# Exploring a minibinder's interface with a DUF3783 protein

The target is a DUF3783 domain-containing protein from Eubacteriales.

Target sequence: MAKVLLFQCENEREIRQILTPMKIQAVSVPKTKFHMTLKELEREDDEEGYFGGAYPEGSMIVMCDFTEKQLDRLLMDFRNRNVKIDYKMVMTATNASWDVLHVYFEAQREKMMYEMAQRDRKRF

Starting binder: MSKKEKYKKLAEELKKVDSLNQKYVLAFQFLHENYPEKYKEGRAKGKVYEKLDEIIKIAEKFQ

The two are predicted to dock like this:
Amino acid sequence: MAKVLLFQCENEREIRQILTPMKIQAVSVPKTKFHMTLKELEREDDEEGYFGGAYPEGSMIVMCDFTEKQLDRLLMDFRNRNVKIDYKMVMTATNASWDVLHVYFEAQREKMMYEMAQRDRKRF
Amino acid sequence: MSKKEKYKKLAEELKKVDSLNQKYVLAFQFLHENYPEKYKEGRAKGKVYEKLDEIIKIAEKFQ
């Protein structure tokens, strides 16, 4: 069933207003759980609190078990309502086993690669 | 690949990016790929960014 994990989202209310009509569950992930994997967080497992650390900057969502139609609708609604989220990720078989910090760095790497590719296109 | 060669390769990659945040992305990839147990230790101790700073500093000595 479709679920969204929310990380450091100051605008959770606006996000939930879009998700509720779609009947998509939202799970707020506190910083104390950033040591956990995406799969553990999707299952809403309990573990001992996070020990230490600087936290990555930026808001992130992770979309779990979305259909193509659900993804298209959510992204359209975010655009139409000017909902600002720094990183929008899809949970995959590969990243399901990554802890939150690793997921944040991968999101940042993907953004960096995209921006570098766009810079090259503008030069031509 | 030796430790020195790994850092020289990272140094070449660091030249291609403009910001500290981009350098952290490259250093994280380096740490996670080459020293996964040190990553886990740093995460548990809350010292990941400190380790990234050290990695960047070492790599930039080869520039």

All structures and binding effects described here are computed, not measured.

## Mutant 1

What happens with Y to R at position 24 and V to A at position 25, in the binder's second helix?

Result: The mutant ranks worse than the starting design. V25 rests against target Q108, R109 and M112, whereas alanine only grazes F105 and R109. Position 24 brushes target F105 either way, so lost packing at 25 is the likelier cause.

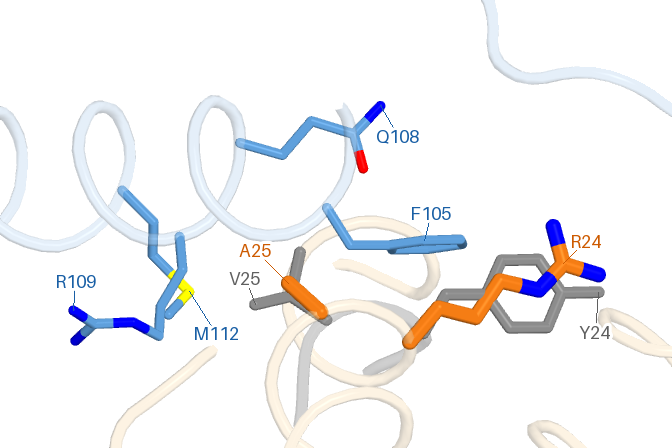
Y to R at position 24 and V to A at position 25 near target F105, Q108, R109 and M112, with old side chains gray, new ones orange and target residues blue. Here and below, any dashes link polar atoms that lie close in one sampled model; the description keeps to bonds found in a majority of the models.

## Mutant 2

What does Y to F at position 49, in the fourth helix, do?

Result: A large predicted loss follows. Y49 lies against target A54 and F105; with phenylalanine, the binder cannot be placed reliably. Only a hydroxyl is removed, so it appears important, though these contacts do not explain why.

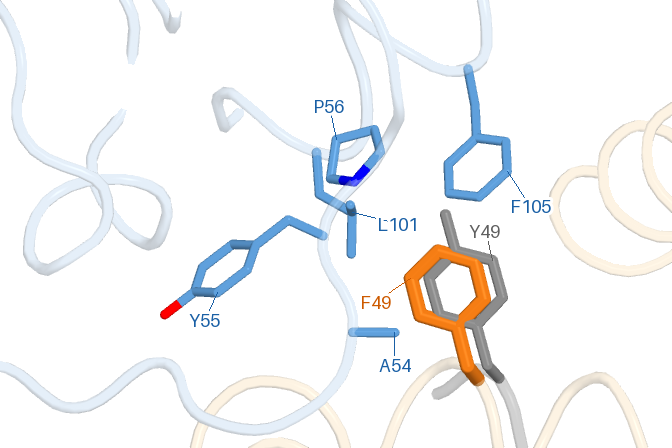
Y to F at position 49, near target A54 and F105.

## Mutant 3

How about Y to H at position 39, in the third helix, with L to F at position 52, in the fourth?

Result: This is a poorer predicted binder. Y39 hydrogen-bonds to target D99 and leans on L101, while binder L52 meets target F105. The mutant's placement is uncertain. Histidine may fall short of D99, or phenylalanine may crowd F105.

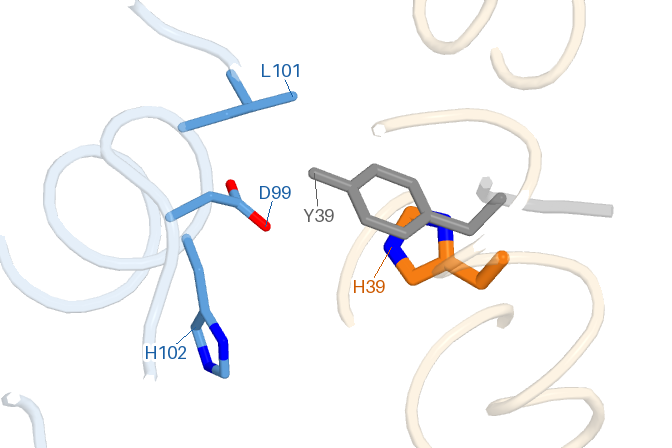
Y to H at position 39, near target D99, L101 and H102.

## Mutant 4

What follows from K to L at position 6, in the first helix, and V to S at position 25?

Result: It ranks far worse. No dependable binding arrangement emerges. K6 has no lasting target contact to lose, so suspicion falls on serine, probably too small and polar to replace valine against target Q108, R109 and M112.

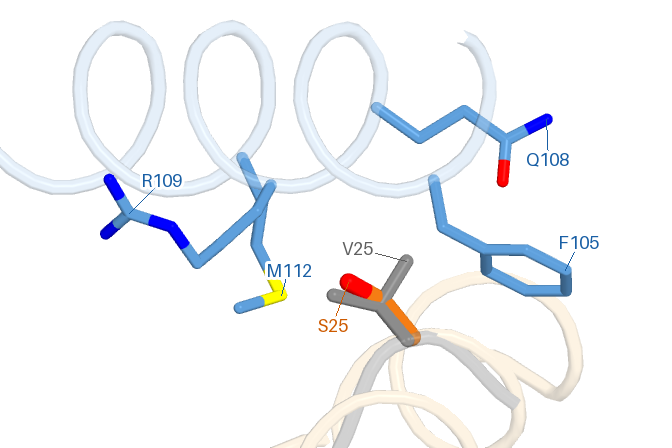
V to S at position 25, overlaid on the earlier pose near target Q108, R109 and M112.

## Mutant 5

How does D to W at position 18, in a loop, fare?

Result: It brings a predicted gain and becomes the best design so far. Aspartate's salt bridge to target R119 gives way to tryptophan packing against E115, M116 and R119. The broad ring plausibly buries enough surface to outweigh the charge pair.

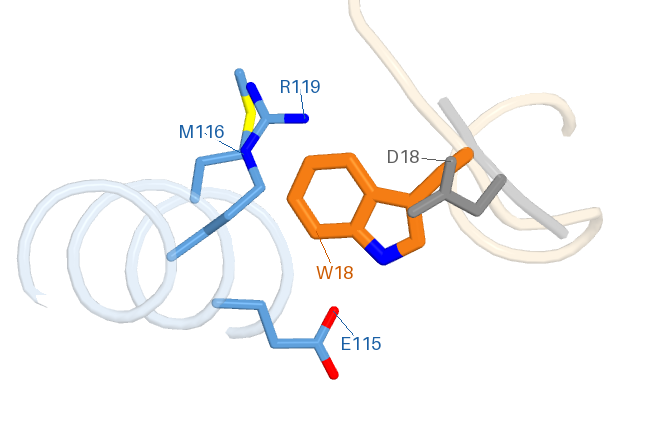
D to W at position 18, near target E115, M116 and R119.

## Mutant 6

What happens with Y to R at position 24 and V to I at position 25?

Result: The mutant ranks better, and both replacements join W18. Isoleucine keeps valine's contacts with target Q108, R109 and M112, and binder R24 only skims target F105, as tyrosine does. Binder W18 loses its packing with target M116. Because mutant 1 also carries R24, fuller hydrophobic filling at 25 is the likelier explanation.

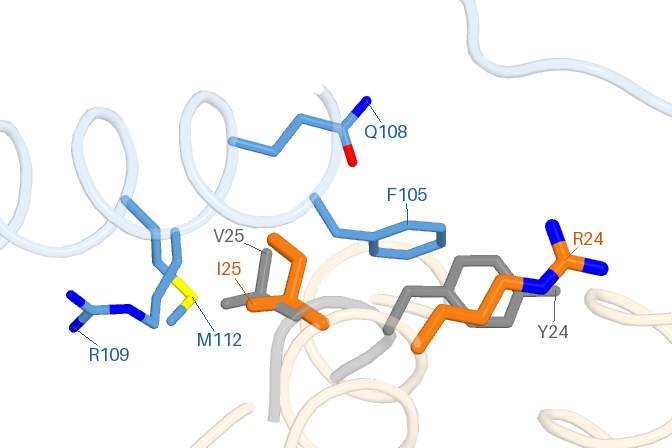
Y to R at position 24 and V to I at position 25, near target F105, Q108, R109 and M112.

## Mutant 7

What about Y to E at position 39 and A to D at position 44, both in the third helix?

Result: The predicted loss is large. Y39's hydrogen bond and packing with target D99 vanish, along with A44's faint touch on target Y50. Binder H32 loses its hydrogen bond to target H102, although binder L26 gains contact with target M112. Added negative charge near D99 may be repelled.

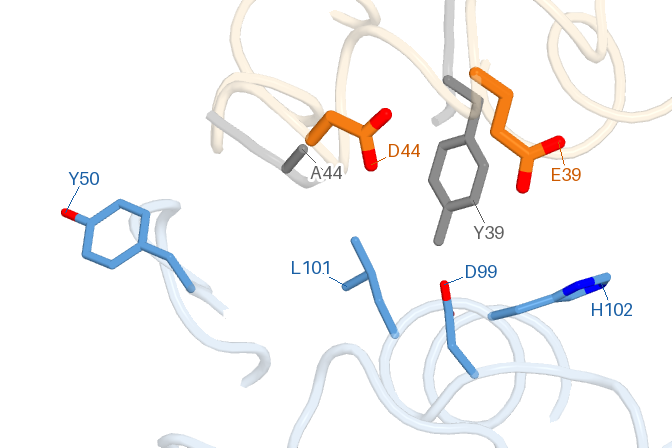
Y to E at position 39 and A to D at position 44, near target Y50, D99 and H102.

## Mutant 8

How do K to H at position 45, in the third helix, and Y to H at position 49 compare?

Result: They make a much poorer predicted binder. H49 merely brushes target F105, where tyrosine sits against both A54 and F105. H45 gains only a light touch on target G52. Elsewhere, binder R43 leaves target H35 and binder L26 reaches target M112. The smaller, more polar ring at 49 probably fills its site poorly.

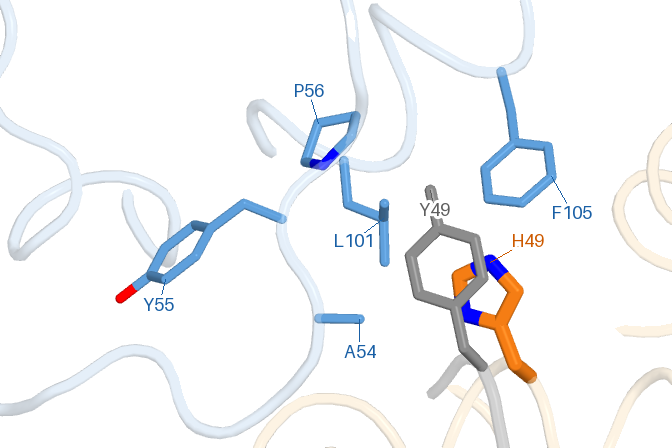
Y to H at position 49, near target A54 and F105.

## Mutant 9

What comes of F to H at position 28, in the second helix, with Y to A at position 49?

Result: This pair ranks far worse. F28 covers target H102 and F105, and binder Y49 shares F105. Changing both leaves no trustworthy pose, plausibly because the aromatic cluster around F105 is dismantled.

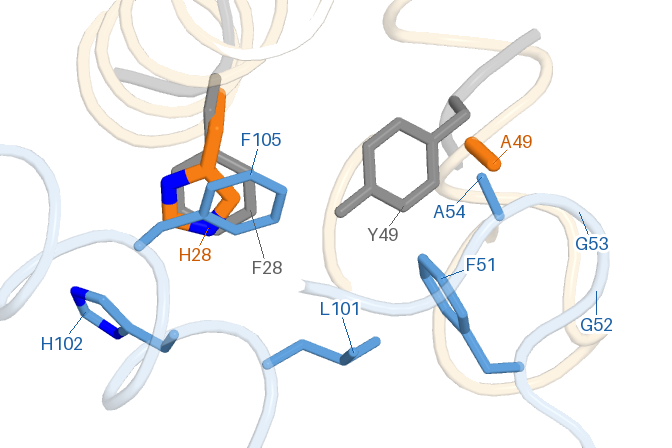
F to H at position 28 and Y to A at position 49, near target A54, H102 and F105.

## Mutant 10

And R to L at position 24, with G to L at position 46, in a loop?

Result: A large loss is predicted. R24 lightly touches target F105, and G46 skirts target G52, G53 and A54. The mutant's binding position is unresolved. Leucine at 46 might crowd the target loop or strain the binder's turn, but neither replacement is tested alone.

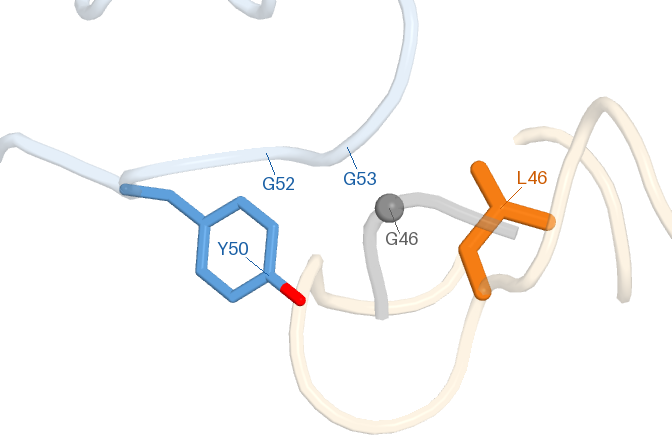
G to L at position 46, overlaid on the earlier pose near target Y50, G52 and G53.

## Mutant 11

What do Y to F at position 39 and V to A at position 48, in the fourth helix, do?

Result: The mutant ranks much worse. Phenylalanine lacks the hydroxyl that bonds to target D99, and alanine loses valine's contact with target L101. The binder shifts: its L26, Q29 and Y49 pick up target M112, R109 and F51, respectively. Meanwhile, its H32 loses the bond to target H102, and its R43 stops packing against target H35 and D99. Either original side chain may help set the orientation.

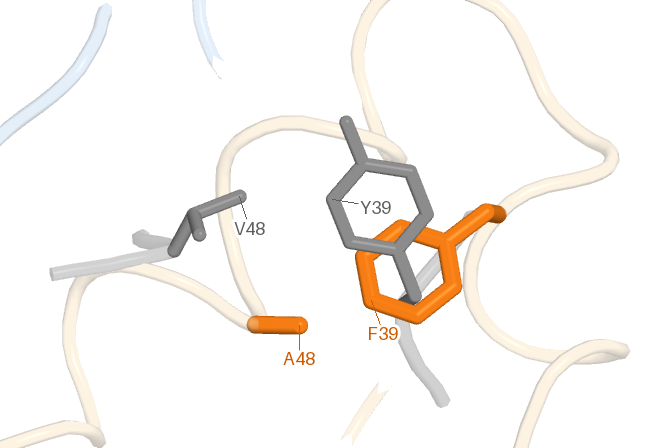
Y to F at position 39 and V to A at position 48, with the old binder overlaid on the new pose.

## Mutant 12

How does F to Y at position 28 fare?

Result: It gives a far poorer predicted binder. The ring still meets target H102 and F105, but binder H32 no longer hydrogen-bonds to H102. The added hydroxyl may disturb that neighboring pair.

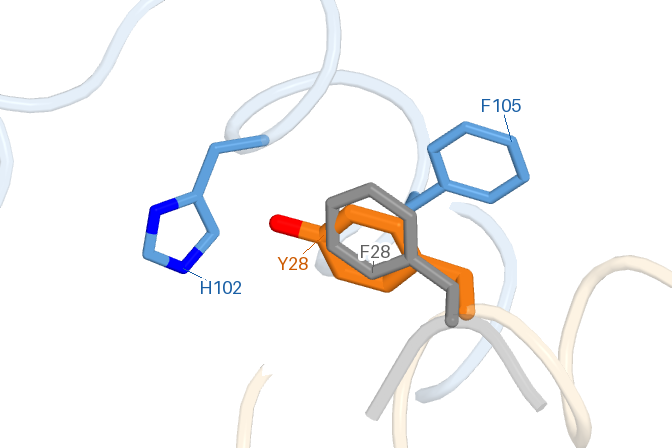
F to Y at position 28, near target H102 and F105.

## Mutant 13

What follows from R to A at position 43 and A to V at position 44, in the third helix?

Result: The outcome is a large predicted loss. R43 lies along target H35 and D99 and forms a salt bridge with D99; alanine only grazes target F51. Position 44 stays in marginal contact with target Y50, so shortening 43 is the likelier cause.

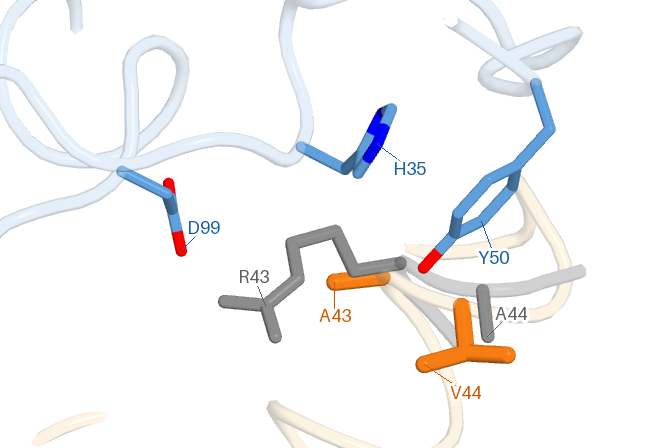
R to A at position 43 and A to V at position 44, near target H35, Y50 and D99.

## Mutant 14

What about E to D at position 33, in the second helix, and R to L at position 43?

Result: This is a better predicted binder, and both replacements carry forward. Leucine gives up the salt bridge but keeps packing against target H35 and D99 and adds F51. Binder L26 and Y49 gain target M112 and P56, respectively. Position 33 makes no steady contact before or after, suggesting that nonpolar bulk at 43 matters more than charge.

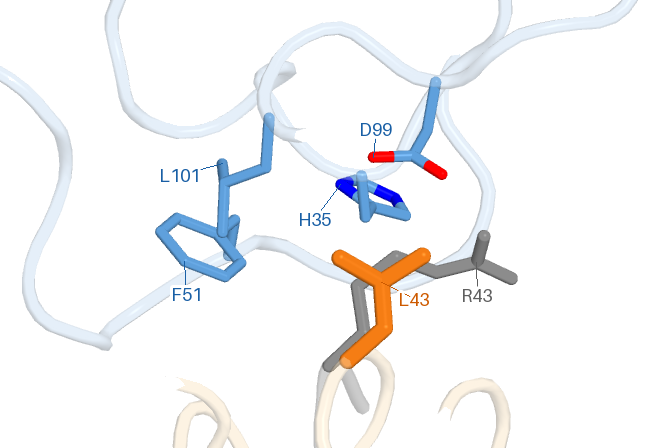
R to L at position 43, near target H35, F51 and D99.

## Mutant 15

What happens with W to D at position 18 and F to Y at position 28?

Result: It ranks worse than the best design so far. Neither residue at 18 now holds a steady target contact. Y28 keeps the packing with target H102 and F105 and adds a hydrogen bond to H102. These contacts do not explain the loss, though mutant 12 casts suspicion on tyrosine.

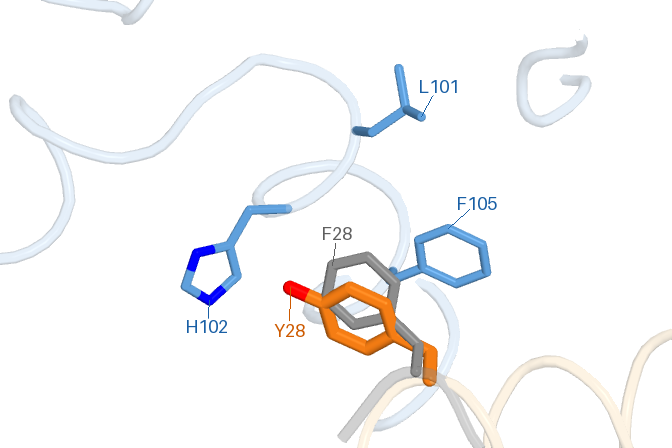
F to Y at position 28, near target L101, H102 and F105.

## Mutant 16

What does L to G at position 43 do?

Result: The mutant ranks far worse. Packing against target H35, F51 and D99 disappears, and binder Y49 loses target P56. As with alanine, missing bulk probably hurts; glycine may also loosen the helix.

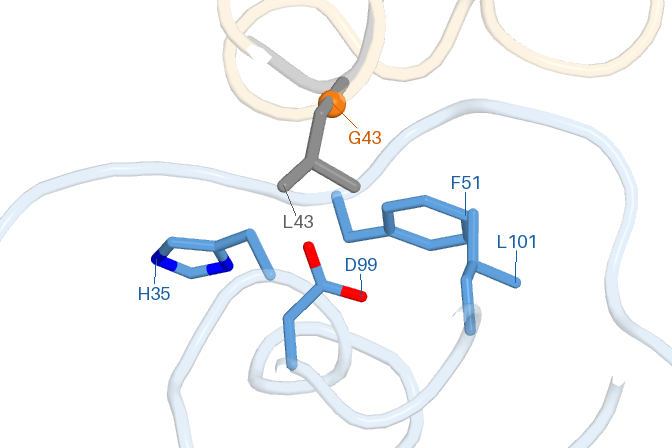
L to G at position 43, near target H35, F51 and D99.

## What this target wants

The best design overall is mutant 14, which carries W18, R24, I25, D33 and L43. It ranks far better than the start, with a confidently predicted interface.

Final binder: MSKKEKYKKLAEELKKVWSLNQKRILAFQFLHDNYPEKYKEGLAKGKVYEKLDEIIKIAEKFQ

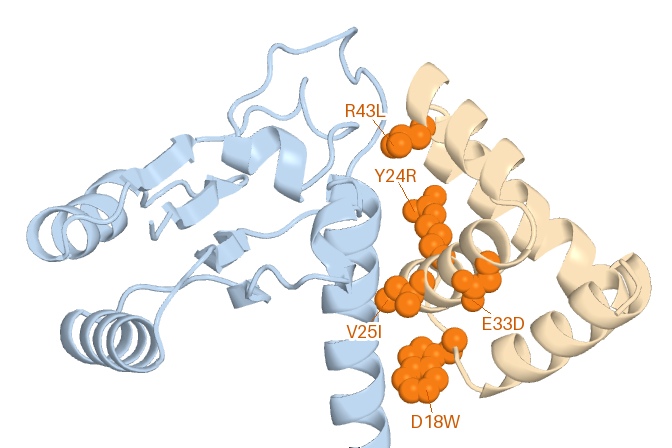
The final complex, with the target pale blue, the binder pale orange and side chains that differ from the start as orange spheres.

The predictions favor surrounding target F105 with binder F28, Y49 and L52, while binder V48 meets target L101. They prefer branched hydrophobic side chains at two other sites: isoleucine at 25 against target Q108, R109 and M112, and leucine at 43 against target H35, F51 and D99. Hydrogen bonds from binder H32 to target H102 and binder Y39 to target D99 complete this core.

Farther along, binder Q22 and L26 cover target M112, and binder V17 meets target M116. Tryptophan at 18 is favored when introduced, though its contacts do not persist.

The predictions disfavor small side chains at 25 and 43, adding a hydroxyl at 28, and removing one at 49. On the weaker evidence of paired replacements, they also argue against replacing Y39, shrinking V48, or enlarging G46 or L52.